Researcher: This site on a YecA family protein poses a mixed chemical problem: a binder has to cover hydrophobic side chains on helices while satisfying the backbone of a neighbouring strand studded with acidic residues. The binder is a nanobody, numbered sequentially rather than by an antibody scheme.

Target: MDQSDQELDRLNALLHALPAENMPMALSELDGYIVGVLACPEMIPPSEWLPQVWGETGEAEFPDQQSAEETVGAVMAHYNSVVEAITGSLWVEPIY

Starting nanobody: EVQLVESGGGLVQAGGSLRLSCVASGITIIDDSLAWYRQPPGNERDWVATIWGKLIMYADSVKGRFTVSRDNAKNTLYLQMNSLEPEDTATYYCWDRDYDIWGQGTLVTVSS

How do they meet?

Modeller: All structures and outcomes here are computed, not measured. The nanobody's CDR2 supplies most of the contact. Its W52 and L55 rest on the target helix spanning P46 to W54, while its M57 and framework W47 cover the patch around target F62 and A68. Binder I56, Y58 and D60 form backbone hydrogen bonds with the target strand at A60 and F62.

Researcher: Tell me if the binder mutation L55→T compromises binding.

Modeller: Yes, predicted binding is severely compromised. Leucine lies against target L50, P51 and W54, whereas with threonine the nanobody has no reliable placement. A shorter, polar side chain probably covers this hydrophobic patch poorly. The starting design remains the incumbent, the best so far.

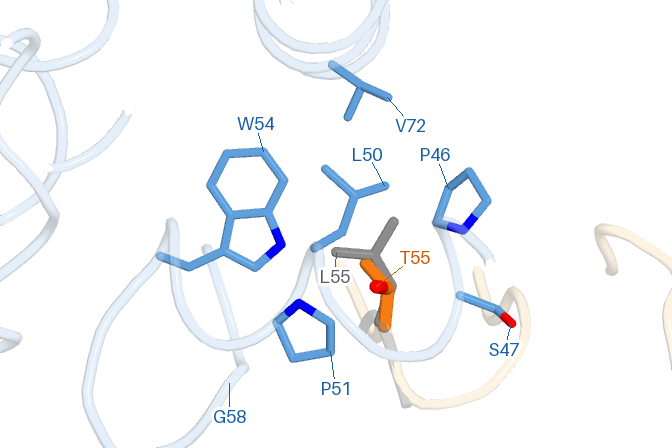
L55→T near target L50, P51 and W54, with the old side chain gray, the new one orange and target residues blue. Each close-up shows one of several predicted models, with close polar atoms joined by dashes; the description keeps to bonds found in a majority of the models.

Researcher: Rank Y58→D against the incumbent: which binds more strongly?

Modeller: The incumbent, by a wide predicted margin. Binder Y58 pairs its backbone with target A60 and F62, and the variant finds no convincing fit. Aspartate could make those bonds in principle, but it favors strands less and may be repelled by target E59 and E61.

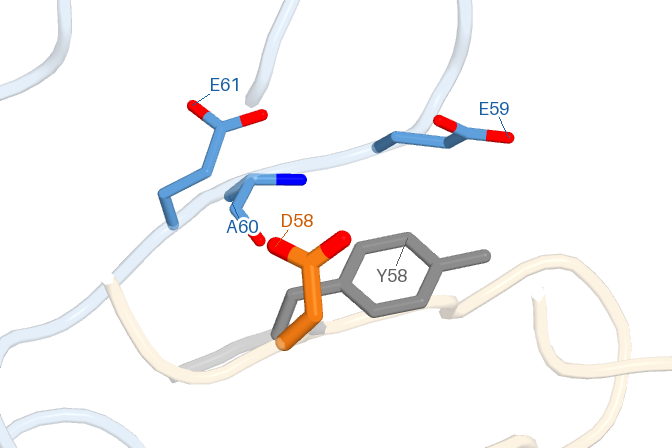
Y58→D laid onto the earlier design's pose, beside target E59, A60 and E61.

Researcher: Classify the effect of L55→Y/M57→I on binding as increased, decreased or unchanged.

Modeller: Decreased, sharply, in the prediction. The original pair covers target L50, P51, W54, F62, A68 and V72; the variant's contacts are uncertain. A bulky phenol or a branched isoleucine could each fit badly, and their effects cannot be separated.

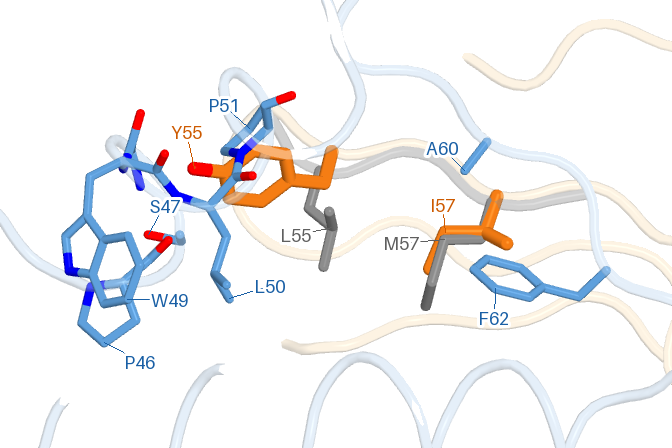
L55→Y/M57→I superimposed on the earlier pose, with target L50, P51, A60 and F62.

Researcher: Is W52→N/L55→T predicted to improve on the incumbent?

Modeller: No, it is a large step backward, with no dependable docking. Asparagine replaces a broad ring that lies on target P46, S47 and L50. Since L55→T is already very damaging alone, this says little about binder position 52.

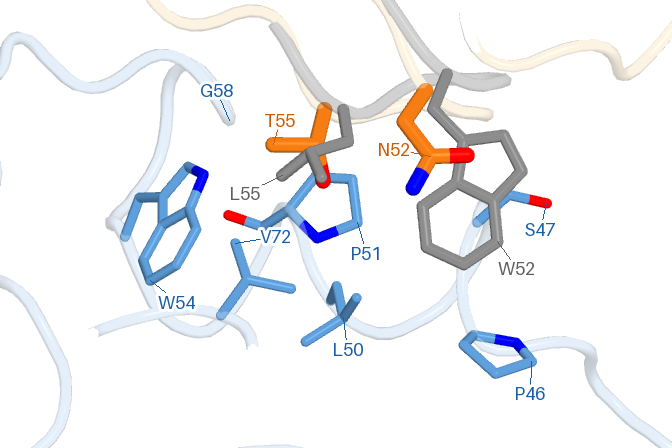
W52→N/L55→T laid onto the earlier pose, near target P46, S47, L50 and W54.

Researcher: Does G53→D leave binding intact?

Modeller: No, it greatly impairs modelled binding. This CDR2 glycine only grazes target S47, so lost contact hardly explains why the variant cannot be placed. The loop may need glycine's backbone freedom, or aspartate may sit unfavorably near target E48.

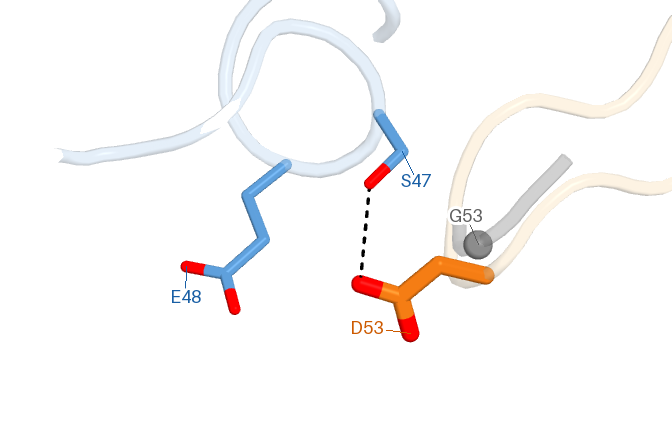
G53→D beside target S47 and E48.

Researcher: Which direction does binding move with W52→M/L55→V?

Modeller: Steeply downward, as predicted. Both original residues lean on the target helix around L50, and the variant has no well-defined position there. Both replacements are hydrophobic but smaller, which suggests that reach or shape matters at one position at least.

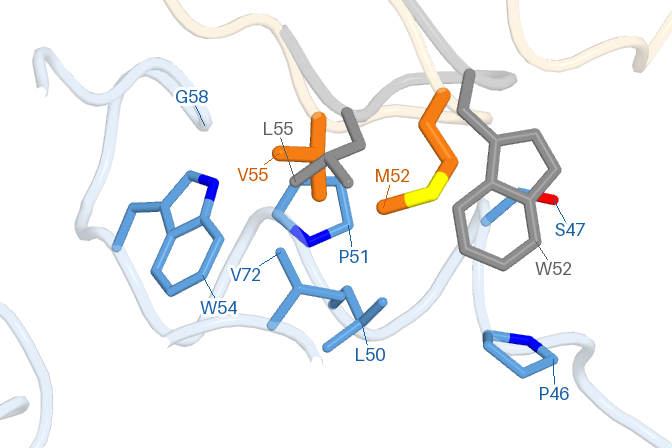
W52→M/L55→V overlaid on the earlier pose, with target P46, L50, P51 and W54.

Researcher: Tell me if I56→R compromises binding.

Modeller: It doesn't; it is predicted to strengthen it. Like isoleucine, arginine lies against target E59 and pairs its backbone with target A60. It adds a salt bridge to that glutamate and a backbone hydrogen bond to target G58. Binder M57 also gains contact with target W54, and binder Y58 with target E59. Complementary charge plausibly helps the strands settle together. This variant becomes the incumbent.

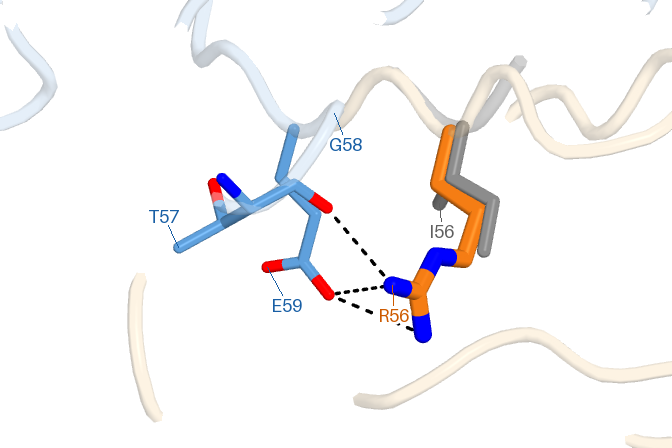
I56→R beside target T57, G58 and E59.

Researcher: Rank I30→R/R56→I against that incumbent.

Modeller: The incumbent is expected to bind far more strongly. Restoring isoleucine leaves binder position 56 with only its backbone bond to target A60, and the added contacts of binder M57 and Y58 disappear. That supports arginine's value at 56. Binder position 30, in CDR1, makes no lasting target contact with either side chain, so contacts cannot explain any share it has in the loss.

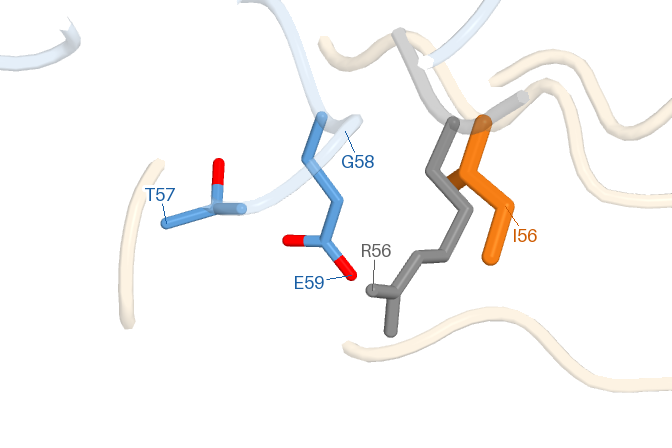
R56→I beside target T57, G58 and E59.

Researcher: Is binding increased, decreased or unchanged with A59→I?

Modeller: Increased, by prediction. This CDR2 alanine just brushes target F62, while isoleucine reaches target D64 in the loop after the strand. Binder framework residue Y37 also comes against target Q65. The larger side chain seems to fill spare room and extend the interface. The new incumbent carries R56 and I59.

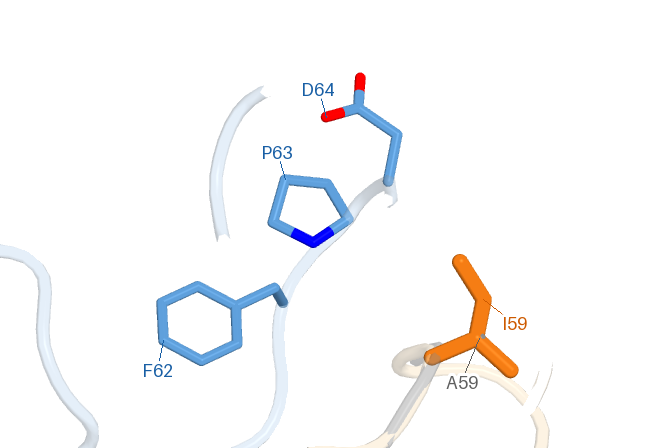
A59→I near target F62, P63 and D64.

Researcher: Is L55→F/M57→I a predicted improvement?

Modeller: No, a major setback. In the incumbent, binder L55 touches target P51 and W54, and phenylalanine adds target L50 and V72. But where binder M57 spans target W54, F62, A68 and V72, isoleucine meets only target A60 and F62. Binder K54 trades target P51 for a salt bridge with target E48, binder K63 gains one with target E61, and binder R56 loses its backbone bond to target G58. The new contacts apparently fail to compensate. Losing methionine's reach may matter, though neither mutation is isolated.

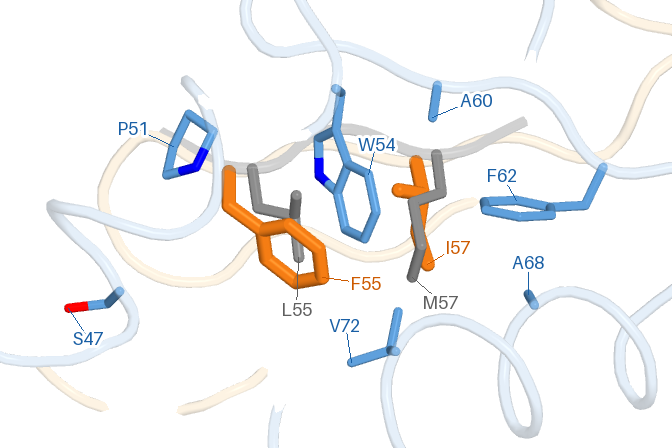
L55→F/M57→I among target P51, W54, F62, A68 and V72.

Researcher: Does L55→W/I59→F leave binding intact?

Modeller: No, computed binding is badly impaired. Leucine's contacts with target P51 and W54, and isoleucine's with target D64, give way to an uncertain arrangement. Either aromatic ring may be too large for its space.

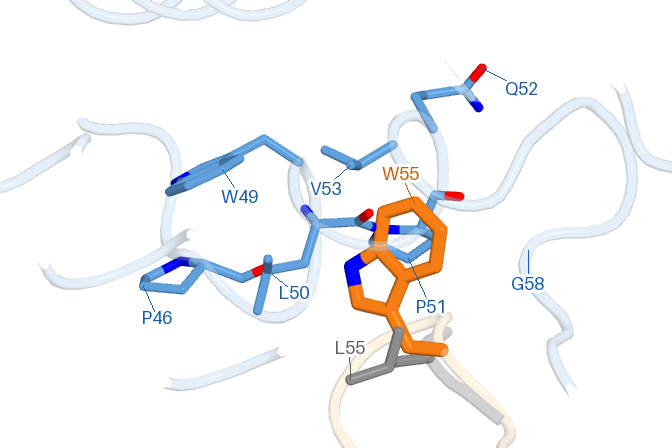
L55→W laid onto the earlier pose, near target W49, L50 and P51.

Researcher: Which way does binding move with W52→M/R56→Y?

Modeller: Far downward in the prediction, with no trustworthy complex. The variant removes both the ring on target P46, S47 and L50 and the positive charge paired with target E59. Either loss could be responsible.

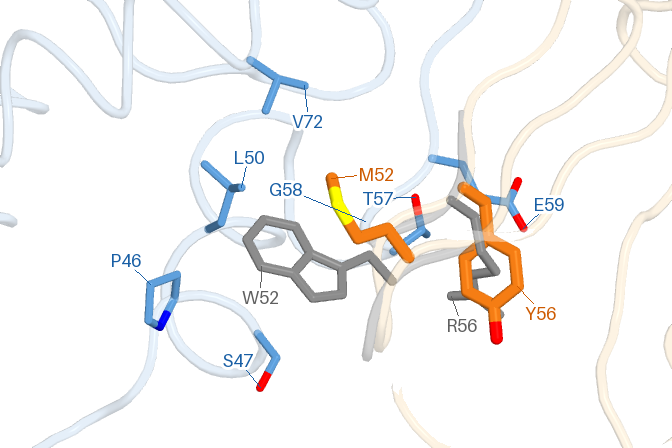
W52→M/R56→Y with target P46, S47, L50 and E59.

Researcher: Tell me if K54→Q/I59→Y compromises binding.

Modeller: Yes, it is predicted to suffer heavily. Binder K54 rests on target P51 and binder I59 on target D64, but their replacements cannot be located with confidence. Glutamine removes a positive charge facing an acidic target, and tyrosine may crowd the target loop; both explanations are tentative.

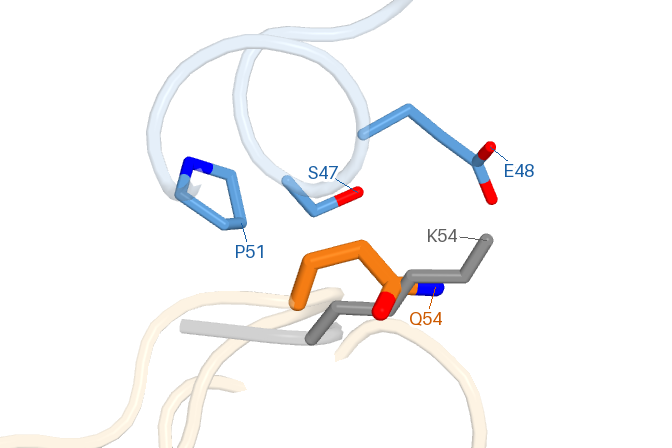
K54→Q superimposed on the earlier pose, beside target S47, E48 and P51.

Researcher: Which binds more strongly, R56→G/Y58→D or the incumbent?

Modeller: The incumbent, by far, as modelled. The original residues hydrogen-bond along the target backbone from T57 to F62 and both touch target E59. The variant has no clear docking position. Flexible glycine and negative aspartate probably disfavor that pairing, consistent with the earlier result for Y58→D alone.

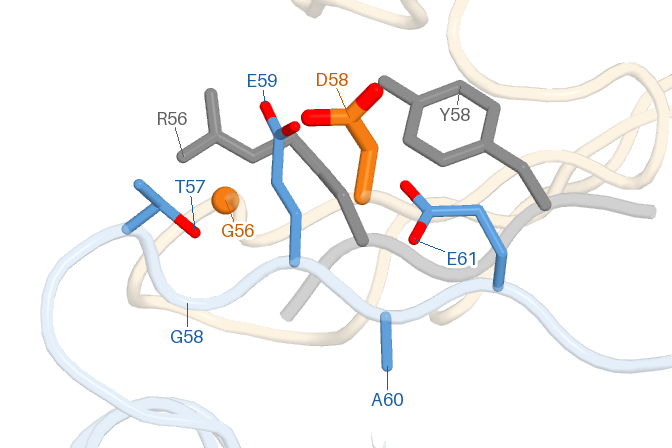
R56→G/Y58→D overlaid on the earlier pose, along target T57 to E61.

Researcher: Classify the effect of L55→G/M57→F on binding.

Modeller: Greatly decreased, by prediction, with no reliable fit. Glycine removes the side chain on target P51 and W54. Phenylalanine puts a rigid ring where methionine threads among target W54, F62, A68 and V72. A cavity, crowding or both could follow.

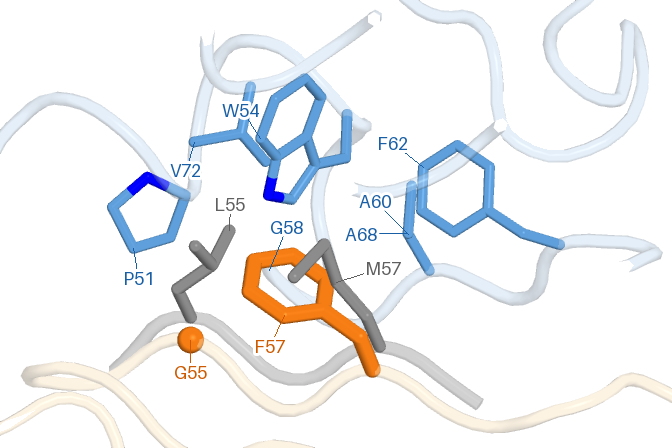
L55→G/M57→F among target P51, W54, F62 and V72.

Researcher: Is L55→M/Y58→F predicted to improve on the incumbent?

Modeller: Yes, it is an improvement, and both mutations are kept. Methionine retains leucine's contacts with target P51 and W54 and adds target L50 and V72. Phenylalanine preserves tyrosine's contact with target E59 and backbone bonds to target A60 and F62, so these do not require the hydroxyl. A flexible hydrophobic chain may suit the helical patch, but neither mutation can take sole credit.

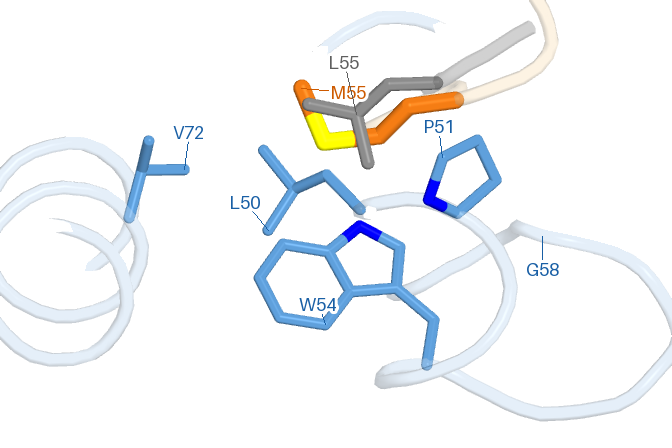
L55→M among target L50, P51, W54 and V72.

Researcher: Which design is best overall?

Modeller: The one carrying L55→M/I56→R/Y58→F/A59→I. Its predicted binding is far better than the starting design's, with moderate confidence in the modelled interface.

Final nanobody: EVQLVESGGGLVQAGGSLRLSCVASGITIIDDSLAWYRQPPGNERDWVATIWGKMRMFIDSVKGRFTVSRDNAKNTLYLQMNSLEPEDTATYYCWDRDYDIWGQGTLVTVSS

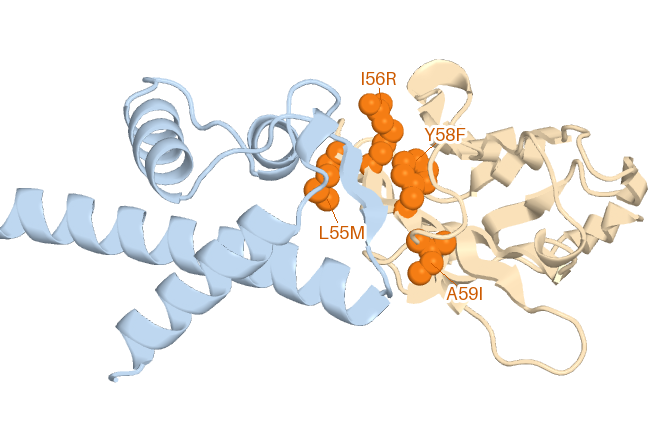
The whole final complex, with the target pale blue, the binder pale orange and side chains that differ from the start as orange spheres.

Researcher: What does this target want from a binder?

Modeller: The predictions favor a CDR2 that pairs with the target strand while laying hydrophobic side chains on the adjacent helices. Binder positions 56, 58 and 60 supply the backbone bonds. Arginine is favored at 56, beside target E59, although their salt bridge is absent from the final model. An aromatic ring suits binder position 58, and isoleucine at 59 reaches target P63 and D64.

On the helices, the favored design has flexible methionines at binder positions 55 and 57, flanked by its W52 and W47. Neither tryptophan is changed alone, so the case for them rests mainly on contacts. In the final model, binder Y37 also hydrogen-bonds to target Q65, and binder K63 forms a salt bridge with target E21.

The clearest things to avoid in the binder are threonine at 55 and aspartate at 53 or 58. On the weaker evidence of paired mutations, the predictions also disfavor shrinking 52, making 55 small, putting isoleucine at 57, and placing aromatic rings at 55, 57 or 59.